The target is a bacterial BrnT family toxin.

Target sequence: MLINYDPNKSNKNITERGLSFDEVAFFEWKTAIIKQDERFHYPEPRFVAVGFLKGRLHVLCFTPIQNGVRVISFRKANKREVKHYEAIQSSN

Starting nanobody (VHH) binder, numbered sequentially along the chain: EVKLVESGGGLVQPGGSLRLSCAASGFTFSSFSMAWYRQTPGKQRDLVADISSSGTAKYGDSVKGRFTISRDNTKNTVYLQMNSLKPEDTAVYYCTALGIRRTGPVEPYFSWGQGTQVTVSS

Modelled complex:
Amino acid sequence: MLINYDPNKSNKNITERGLSFDEVAFFEWKTAIIKQDERFHYPEPRFVAVGFLKGRLHVLCFTPIQNGVRVISFRKANKREVKHYEAIQSSN
Amino acid sequence: EVKLVESGGGLVQPGGSLRLSCAASGFTFSSFSMAWYRQTPGKQRDLVADISSSGTAKYGDSVKGRFTISRDNTKNTVYLQMNSLKPEDTAVYYCTALGIRRTGPVEPYFSWGQGTQVTVSS
């Protein structure tokens, strides 16, 4: 899977959150909850995925590209997002 | 296998109209965003219009008011109605599909069609 991003955004994320956008290569898509973000007029369609990275839930904002994704933002999930994820998975 | 087949391109006079079609298969069409891009020689592909799975349409500034994107989920087809065509609209037009593929592992997916030529000339 190709992981494309603005290097300046990834470097800022490393500084602020200790989290490189390269880590998206290990994101667990199989169990992720994914929805399209239509709240704004984005230059490209945007999606938000909540899924595991190395055992902890993260929130990934991205656009699909051929053979990969363009990463827009990447962070750990907060407590509300974790609860929401768990509620959806338990109802399945 | 995702398959996108464009049709409806051709030669048209300035001020004329064309309707492009893109027939899609190999994915759950109703859950995907569809778009049209165009490319002139030596340039990057530019977004012309897109339509979300819920039917929300967006347009590039140079085509607003002249072009209309639509979709028919019963025919797995996306359309681009192009009115008031200008020589600057001359390009290869590509259909794209983008969404979450669920026919195997769940994954983000993006695919290009083969392209159809539109030429606006006297």

All structures and binding outcomes here are predicted from models of the complex, not measured.

The first variant, F110L in the binder's CDR3, ranks far worse than the starting design. F110 rests against target I65 and Q66, whereas the leucine variant cannot be placed on the target with confidence. Both side chains are hydrophobic, and the contacts do not explain so large a loss.

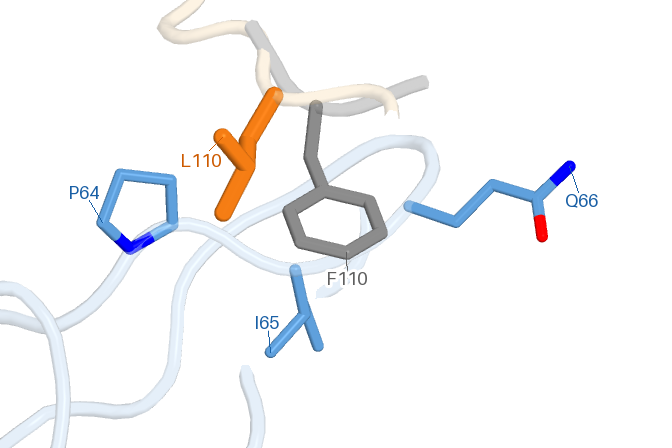
F110L near target P64, I65 and Q66, with the old side chain in gray, the new one in orange and target residues in blue. Each close-up shows one of several predicted models, with close polar atoms joined by dashes; the text counts only contacts that most of the models share.

T56I, in CDR2, leaves the ranking essentially unchanged. The threonine has no steady contact with the target, and isoleucine only grazes target loop residues E38 and H41, probably burying too little surface to matter. The starting design remains the running best.

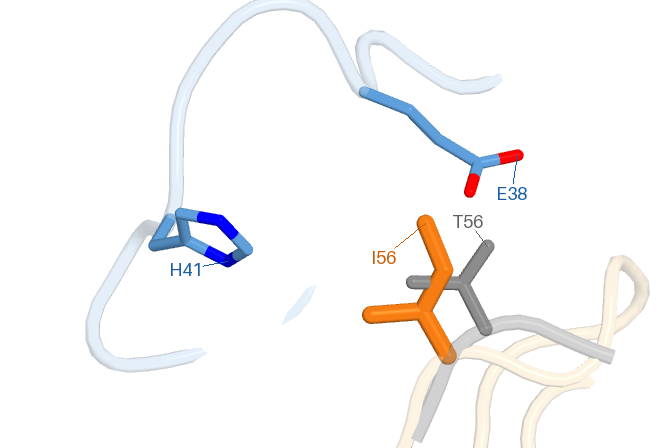
T56I beside target E38 and H41.

The CDR1 mutation S33I also ranks about level with the start. Serine brushes target Q36, while isoleucine packs against Q36, P45 and F47. There is evidently room for a branched side chain here, but the added contact brings no clear predicted gain, and the mutation is not kept.

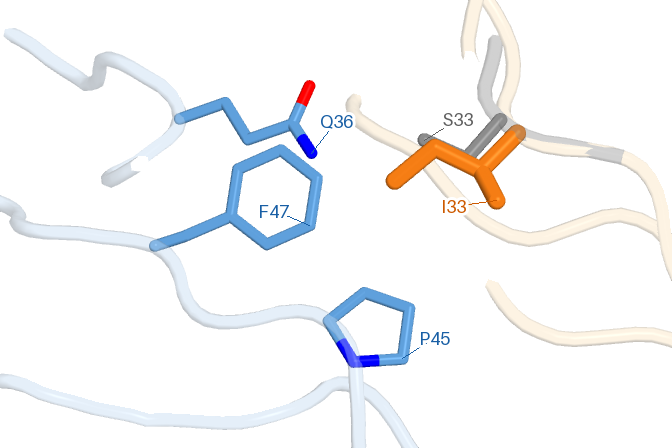
S33I with target Q36, P45 and F47.

G99W, in CDR3, gives a large predicted loss. The glycine lies just within reach of target F47 and P64, and with tryptophan there is no reliable model of the complex. Glycine has no side chain and permits unusual backbone angles, so an indole may either crowd the target or distort the loop.

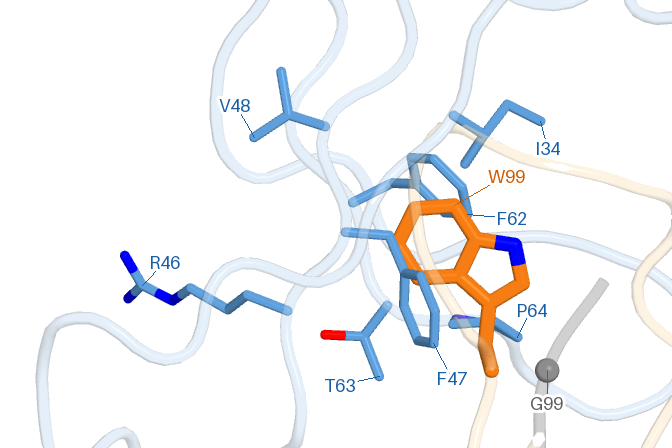
G99W laid onto the earlier design's pose, amid target residues including I34, F47, F62 and P64.

At the next CDR3 position, I100Y ranks far worse. Isoleucine sits on a hydrophobic patch formed by target strand residues I34, F47 and F62. The tyrosine variant has no dependable placement, which suggests that its long ring and polar hydroxyl fit this patch poorly.

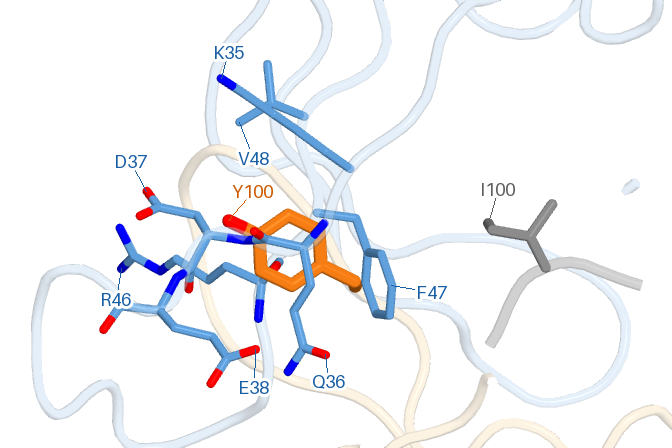
I100Y overlaid on the earlier design's pose, near target K35 to E38 and R46 to V48.

A large predicted loss follows from F110E. The phenylalanine's packing against target I65 and Q66 gives way to an uncertain binding mode. The cost of putting a carboxylate against a mostly nonpolar surface may contribute, although charge cannot account for the earlier loss with leucine.

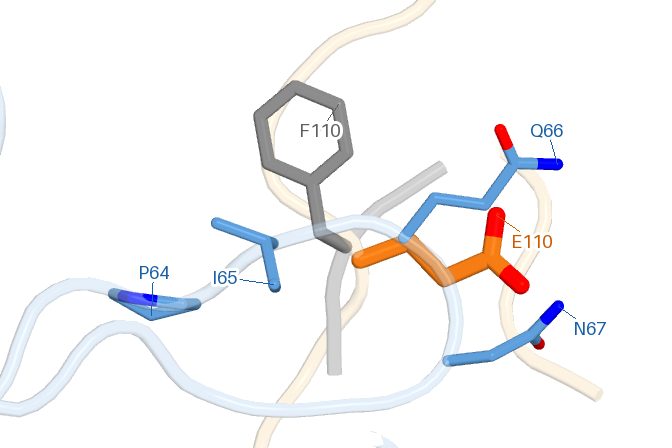
F110E alongside target P64, I65, Q66 and N67.

F110V ranks better than the start and becomes the running best. Valine packs against target P64 and I65, where phenylalanine met I65 and Q66. Elsewhere, binder framework residue L47 gains contact with target E44, binder T56 hydrogen-bonds to target E38, and binder K58 bonds to the backbone of that same residue, while binder I100 loses its packing on target F47. The smaller side chain may let the whole nanobody settle differently, though why leucine does not share the benefit is unclear.

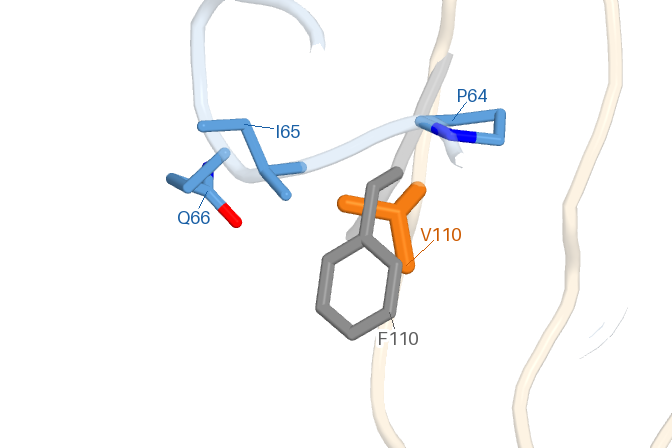
F110V next to target P64, I65 and Q66.

Mutating the same position again, V110M brings a further predicted gain and is carried forward. Methionine keeps valine's contacts with target P64 and I65 and also reaches Q66, although binder K58 loses its hydrogen bond to the target E38 backbone. A flexible, unbranched hydrophobic chain plausibly follows this stretch of the target more closely than a branched or aromatic one.

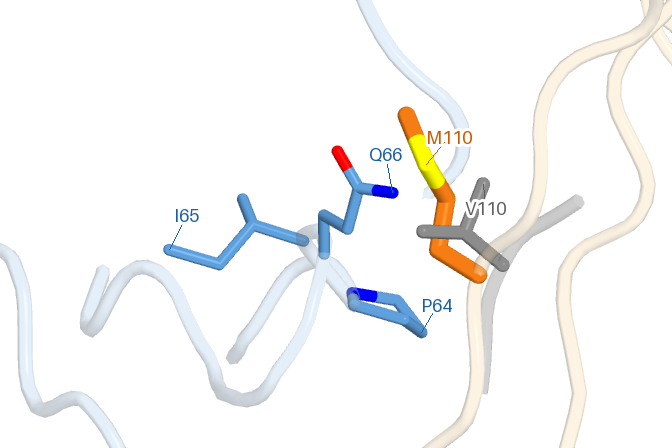
V110M with target P64, I65 and Q66.

On this background, G99Q ranks far worse. Glycine lightly touches target F47 and P64, and the glutamine variant yields no trustworthy complex. Glutamine is slimmer and more polar than tryptophan, so their shared outcome suggests that the position has little tolerance for a side chain.

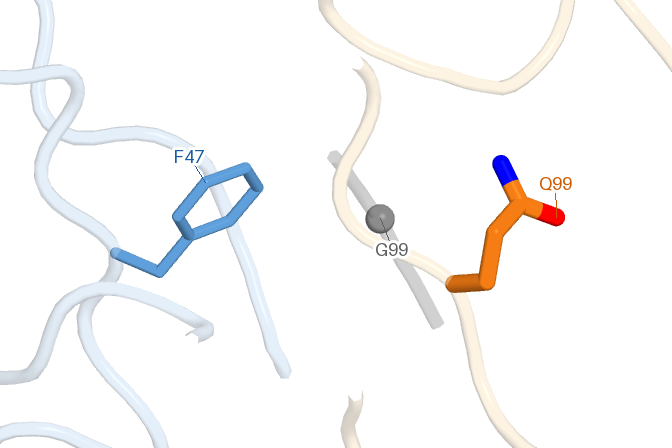
G99Q superimposed on the earlier design's pose, beside target F47.

S33F produces a large predicted loss. Serine makes only glancing contact with target Q36 and F47, and with phenylalanine the nanobody is no longer confidently positioned. Since isoleucine is tolerated here in the starting design, the space may admit a medium-sized side chain but not a rigid ring.

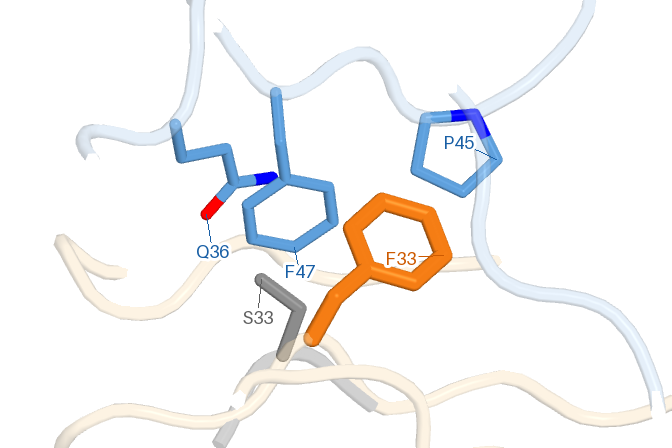
S33F near target Q36, P45 and F47.

The CDR3 pair L98F and M110Y ranks far below the running best. Binder L98 lies against target P45 and P64, and binder M110 against target P64, I65 and Q66; the double variant has no reliable pose. Aromatic rings might crowd the surface around P64, but this variant cannot assign the loss to either mutation.

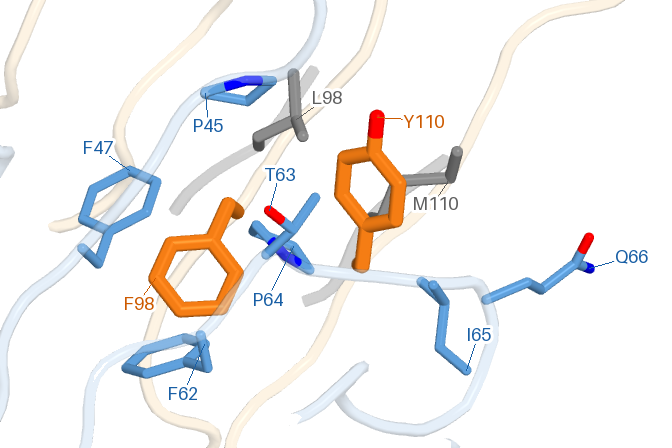
L98F and M110Y with target P45, F47 and F62 to Q66.

K58Y, in CDR2, ranks worse. Lysine hydrogen-bonds to the backbone of target F40 and packs against H41, and tyrosine keeps only the packing. Binder L47 also loses contact with target P43 and E44, and binder D50 with target P45. A new hydrogen bond from D50 to target H41 and renewed packing of binder I100 on target F47 and F62 apparently do not compensate. Lysine's flexible reach and donor tip may suit this target loop better than a ring.

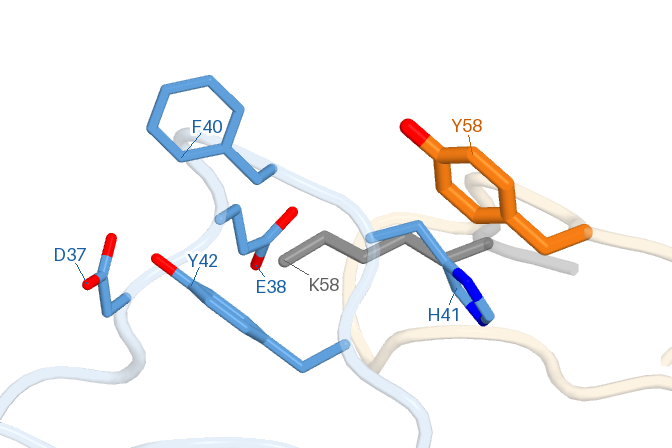
K58Y beside target D37, E38, F40, H41 and Y42.

With I100L, the design ranks far worse. In the running best, isoleucine packs against target I34, whereas the leucine variant cannot be modeled confidently on the target. The two residues are isomers, so this result, together with I100Y, points to a need for isoleucine's particular shape beyond its hydrophobicity.

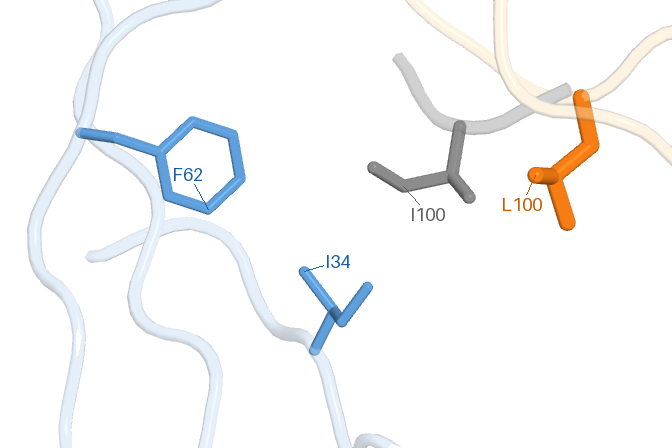
I100L laid onto the earlier design's pose, with target I34 and F62.

Together, S33T in CDR1 and T56A in CDR2 give a large predicted gain, and both enter the running best. Where serine only skimmed target Q36 and F47, T33 hydrogen-bonds to Q36 and packs against Q36 and P45. A56 replaces the threonine's hydrogen bond to target E38 with packing on that residue. In addition, binder D50 gains a hydrogen bond to target Q36, the backbone of binder Y59 bonds to target H41, and binder K58 trades its bond to the target F40 backbone for packing on F40. Threonine at 33 combines a hydroxyl with a small nonpolar surface, which plausibly suits a glutamine lying beside a proline. Neither mutation is tested alone, however, so the gain belongs to the pair.

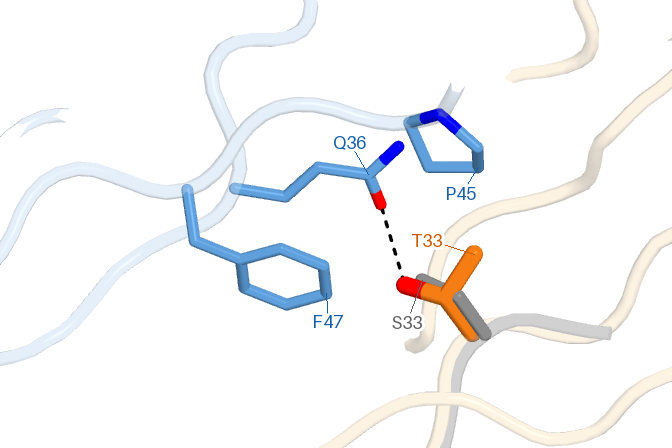
S33T with target Q36, P45 and F47.

Combining Y59T in CDR2 with G99I in CDR3 leads to a large predicted loss. Beforehand, the Y59 backbone hydrogen-bonds to target H41 and G99 just touches target P64; afterward, the binding mode is uncertain. The earlier mutations of G99 make isoleucine the likelier cause, but a contribution from Y59T cannot be excluded.

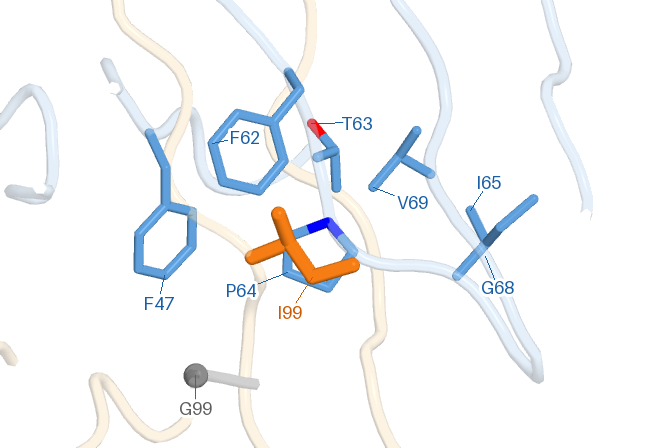
G99I overlaid on the earlier design's pose, among target F47, F62 to I65, G68 and V69.

Y59W makes no appreciable difference to the ranking and is not carried forward. Tryptophan retains the backbone hydrogen bond that tyrosine makes to target H41. Because the contact runs through the binder's main chain, exchanging one aromatic side chain for another probably matters little.

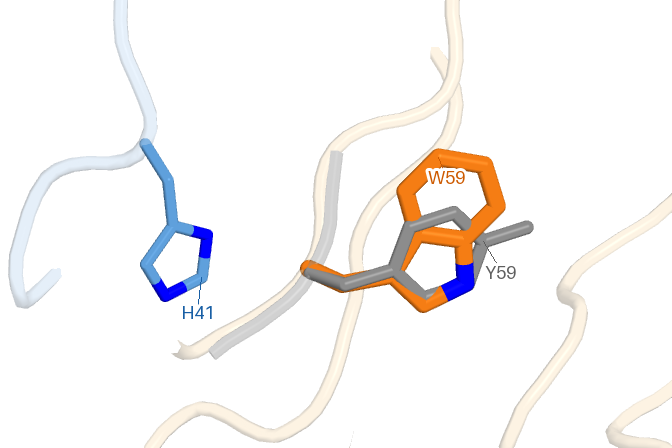
Y59W near target H41.

M110Y on its own ranks far worse than the running best. Tyrosine still packs against target P64 and I65 but loses methionine's contact with Q66, and binder A56 no longer packs on target E38. A stiff ring seems to match this surface less well than methionine does. M110Y could therefore account for the earlier loss alongside L98F, leaving the effect of L98F unknown.

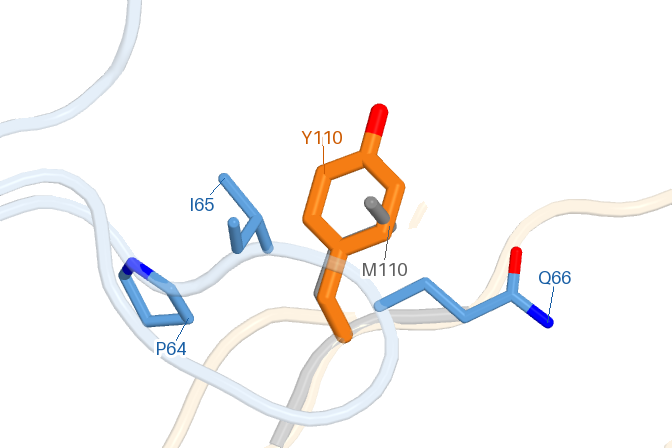
M110Y beside target P64, I65 and Q66.

The variant carrying Y59D and G99L shows a large predicted loss. It gives no reliable complex in which to follow the Y59 backbone bond to target H41 or the light contact of G99 with target P64. The result again fits a need for glycine at 99, although the new charge at 59 may also play a part.

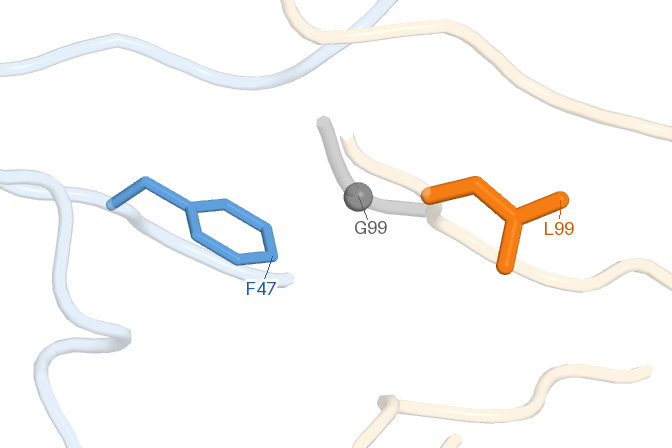
G99L next to target F47.

V106G, in CDR3, ranks far worse. Valine packs against target helix residues W29 and K30, whereas glycine barely reaches W29. Binder P105 gains a main-chain hydrogen bond with the backbone of target K30, but this appears not to repay the lost nonpolar contact. Glycine may also make the loop more flexible and so costlier to order.

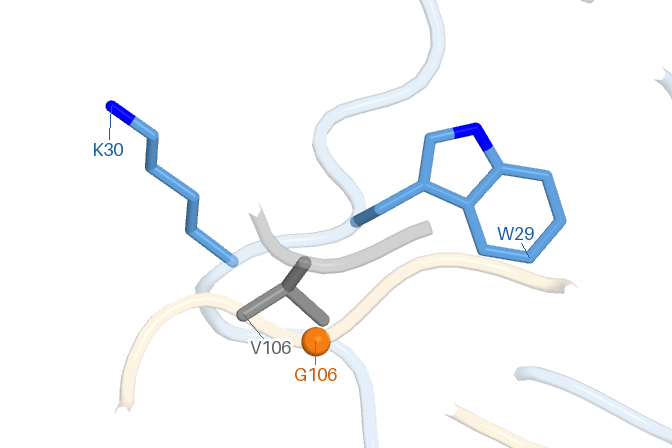
V106G with target W29 and K30.

The best design overall carries S33T, T56A and F110M, the last reached by way of valine. It ranks far better than the start, and its interface is predicted with confidence.

Final sequence: EVKLVESGGGLVQPGGSLRLSCAASGFTFSSFTMAWYRQTPGKQRDLVADISSSGAAKYGDSVKGRFTISRDNTKNTVYLQMNSLKPEDTAVYYCTALGIRRTGPVEPYMSWGQGTQVTVSS

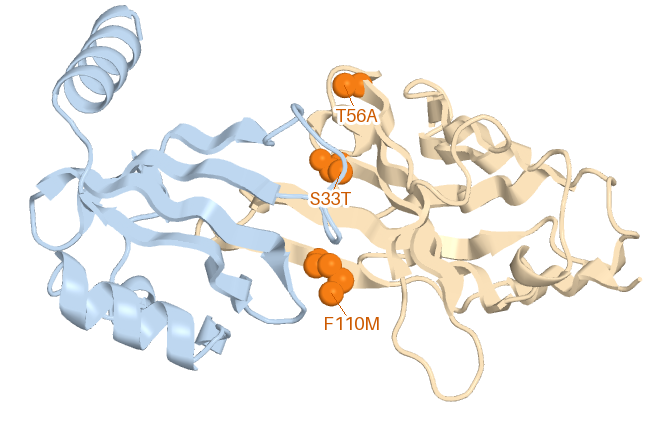
The final complex, with the target in pale blue, the binder in pale orange and the side chains that differ from the start as orange spheres.

Against this target, the predictions favor a CDR3 that covers the nonpolar surface with closely fitting, nonaromatic hydrophobic residues. Binder L98 lies on target P45, F47 and P64, I100 on target I34, and V106 on target W29 and K30. Binder P108, which is never mutated, sits against target M1, W29, F62, P64 and V69. At binder position 110, methionine along target P64 to Q66 ranks best, followed by valine. Position 99 is best left as glycine, since every variant that replaces it ranks far worse.

Around target Q36 to H41, the predictions favor small side chains and hydrogen-bonding groups. Binder T33 and A56 are preferred as a pair, with T33 and D50 bonding to target Q36 and binder S52 and S54 to target E38. Lysine is preferred to tyrosine at binder position 58, while position 59 acts through its backbone and accepts tyrosine or tryptophan. Binder framework residue L47 adds packing on target H41 and P43 to P45.

The changes to avoid in the binder, by these predictions, are phenylalanine at 33, leucine or tyrosine at 100, glycine at 106, and leucine, glutamate or tyrosine at 110. No variant that introduces an aromatic residue ranks better, and even an exchange of isomers can bring a large predicted loss, so shape appears to count for more than added bulk.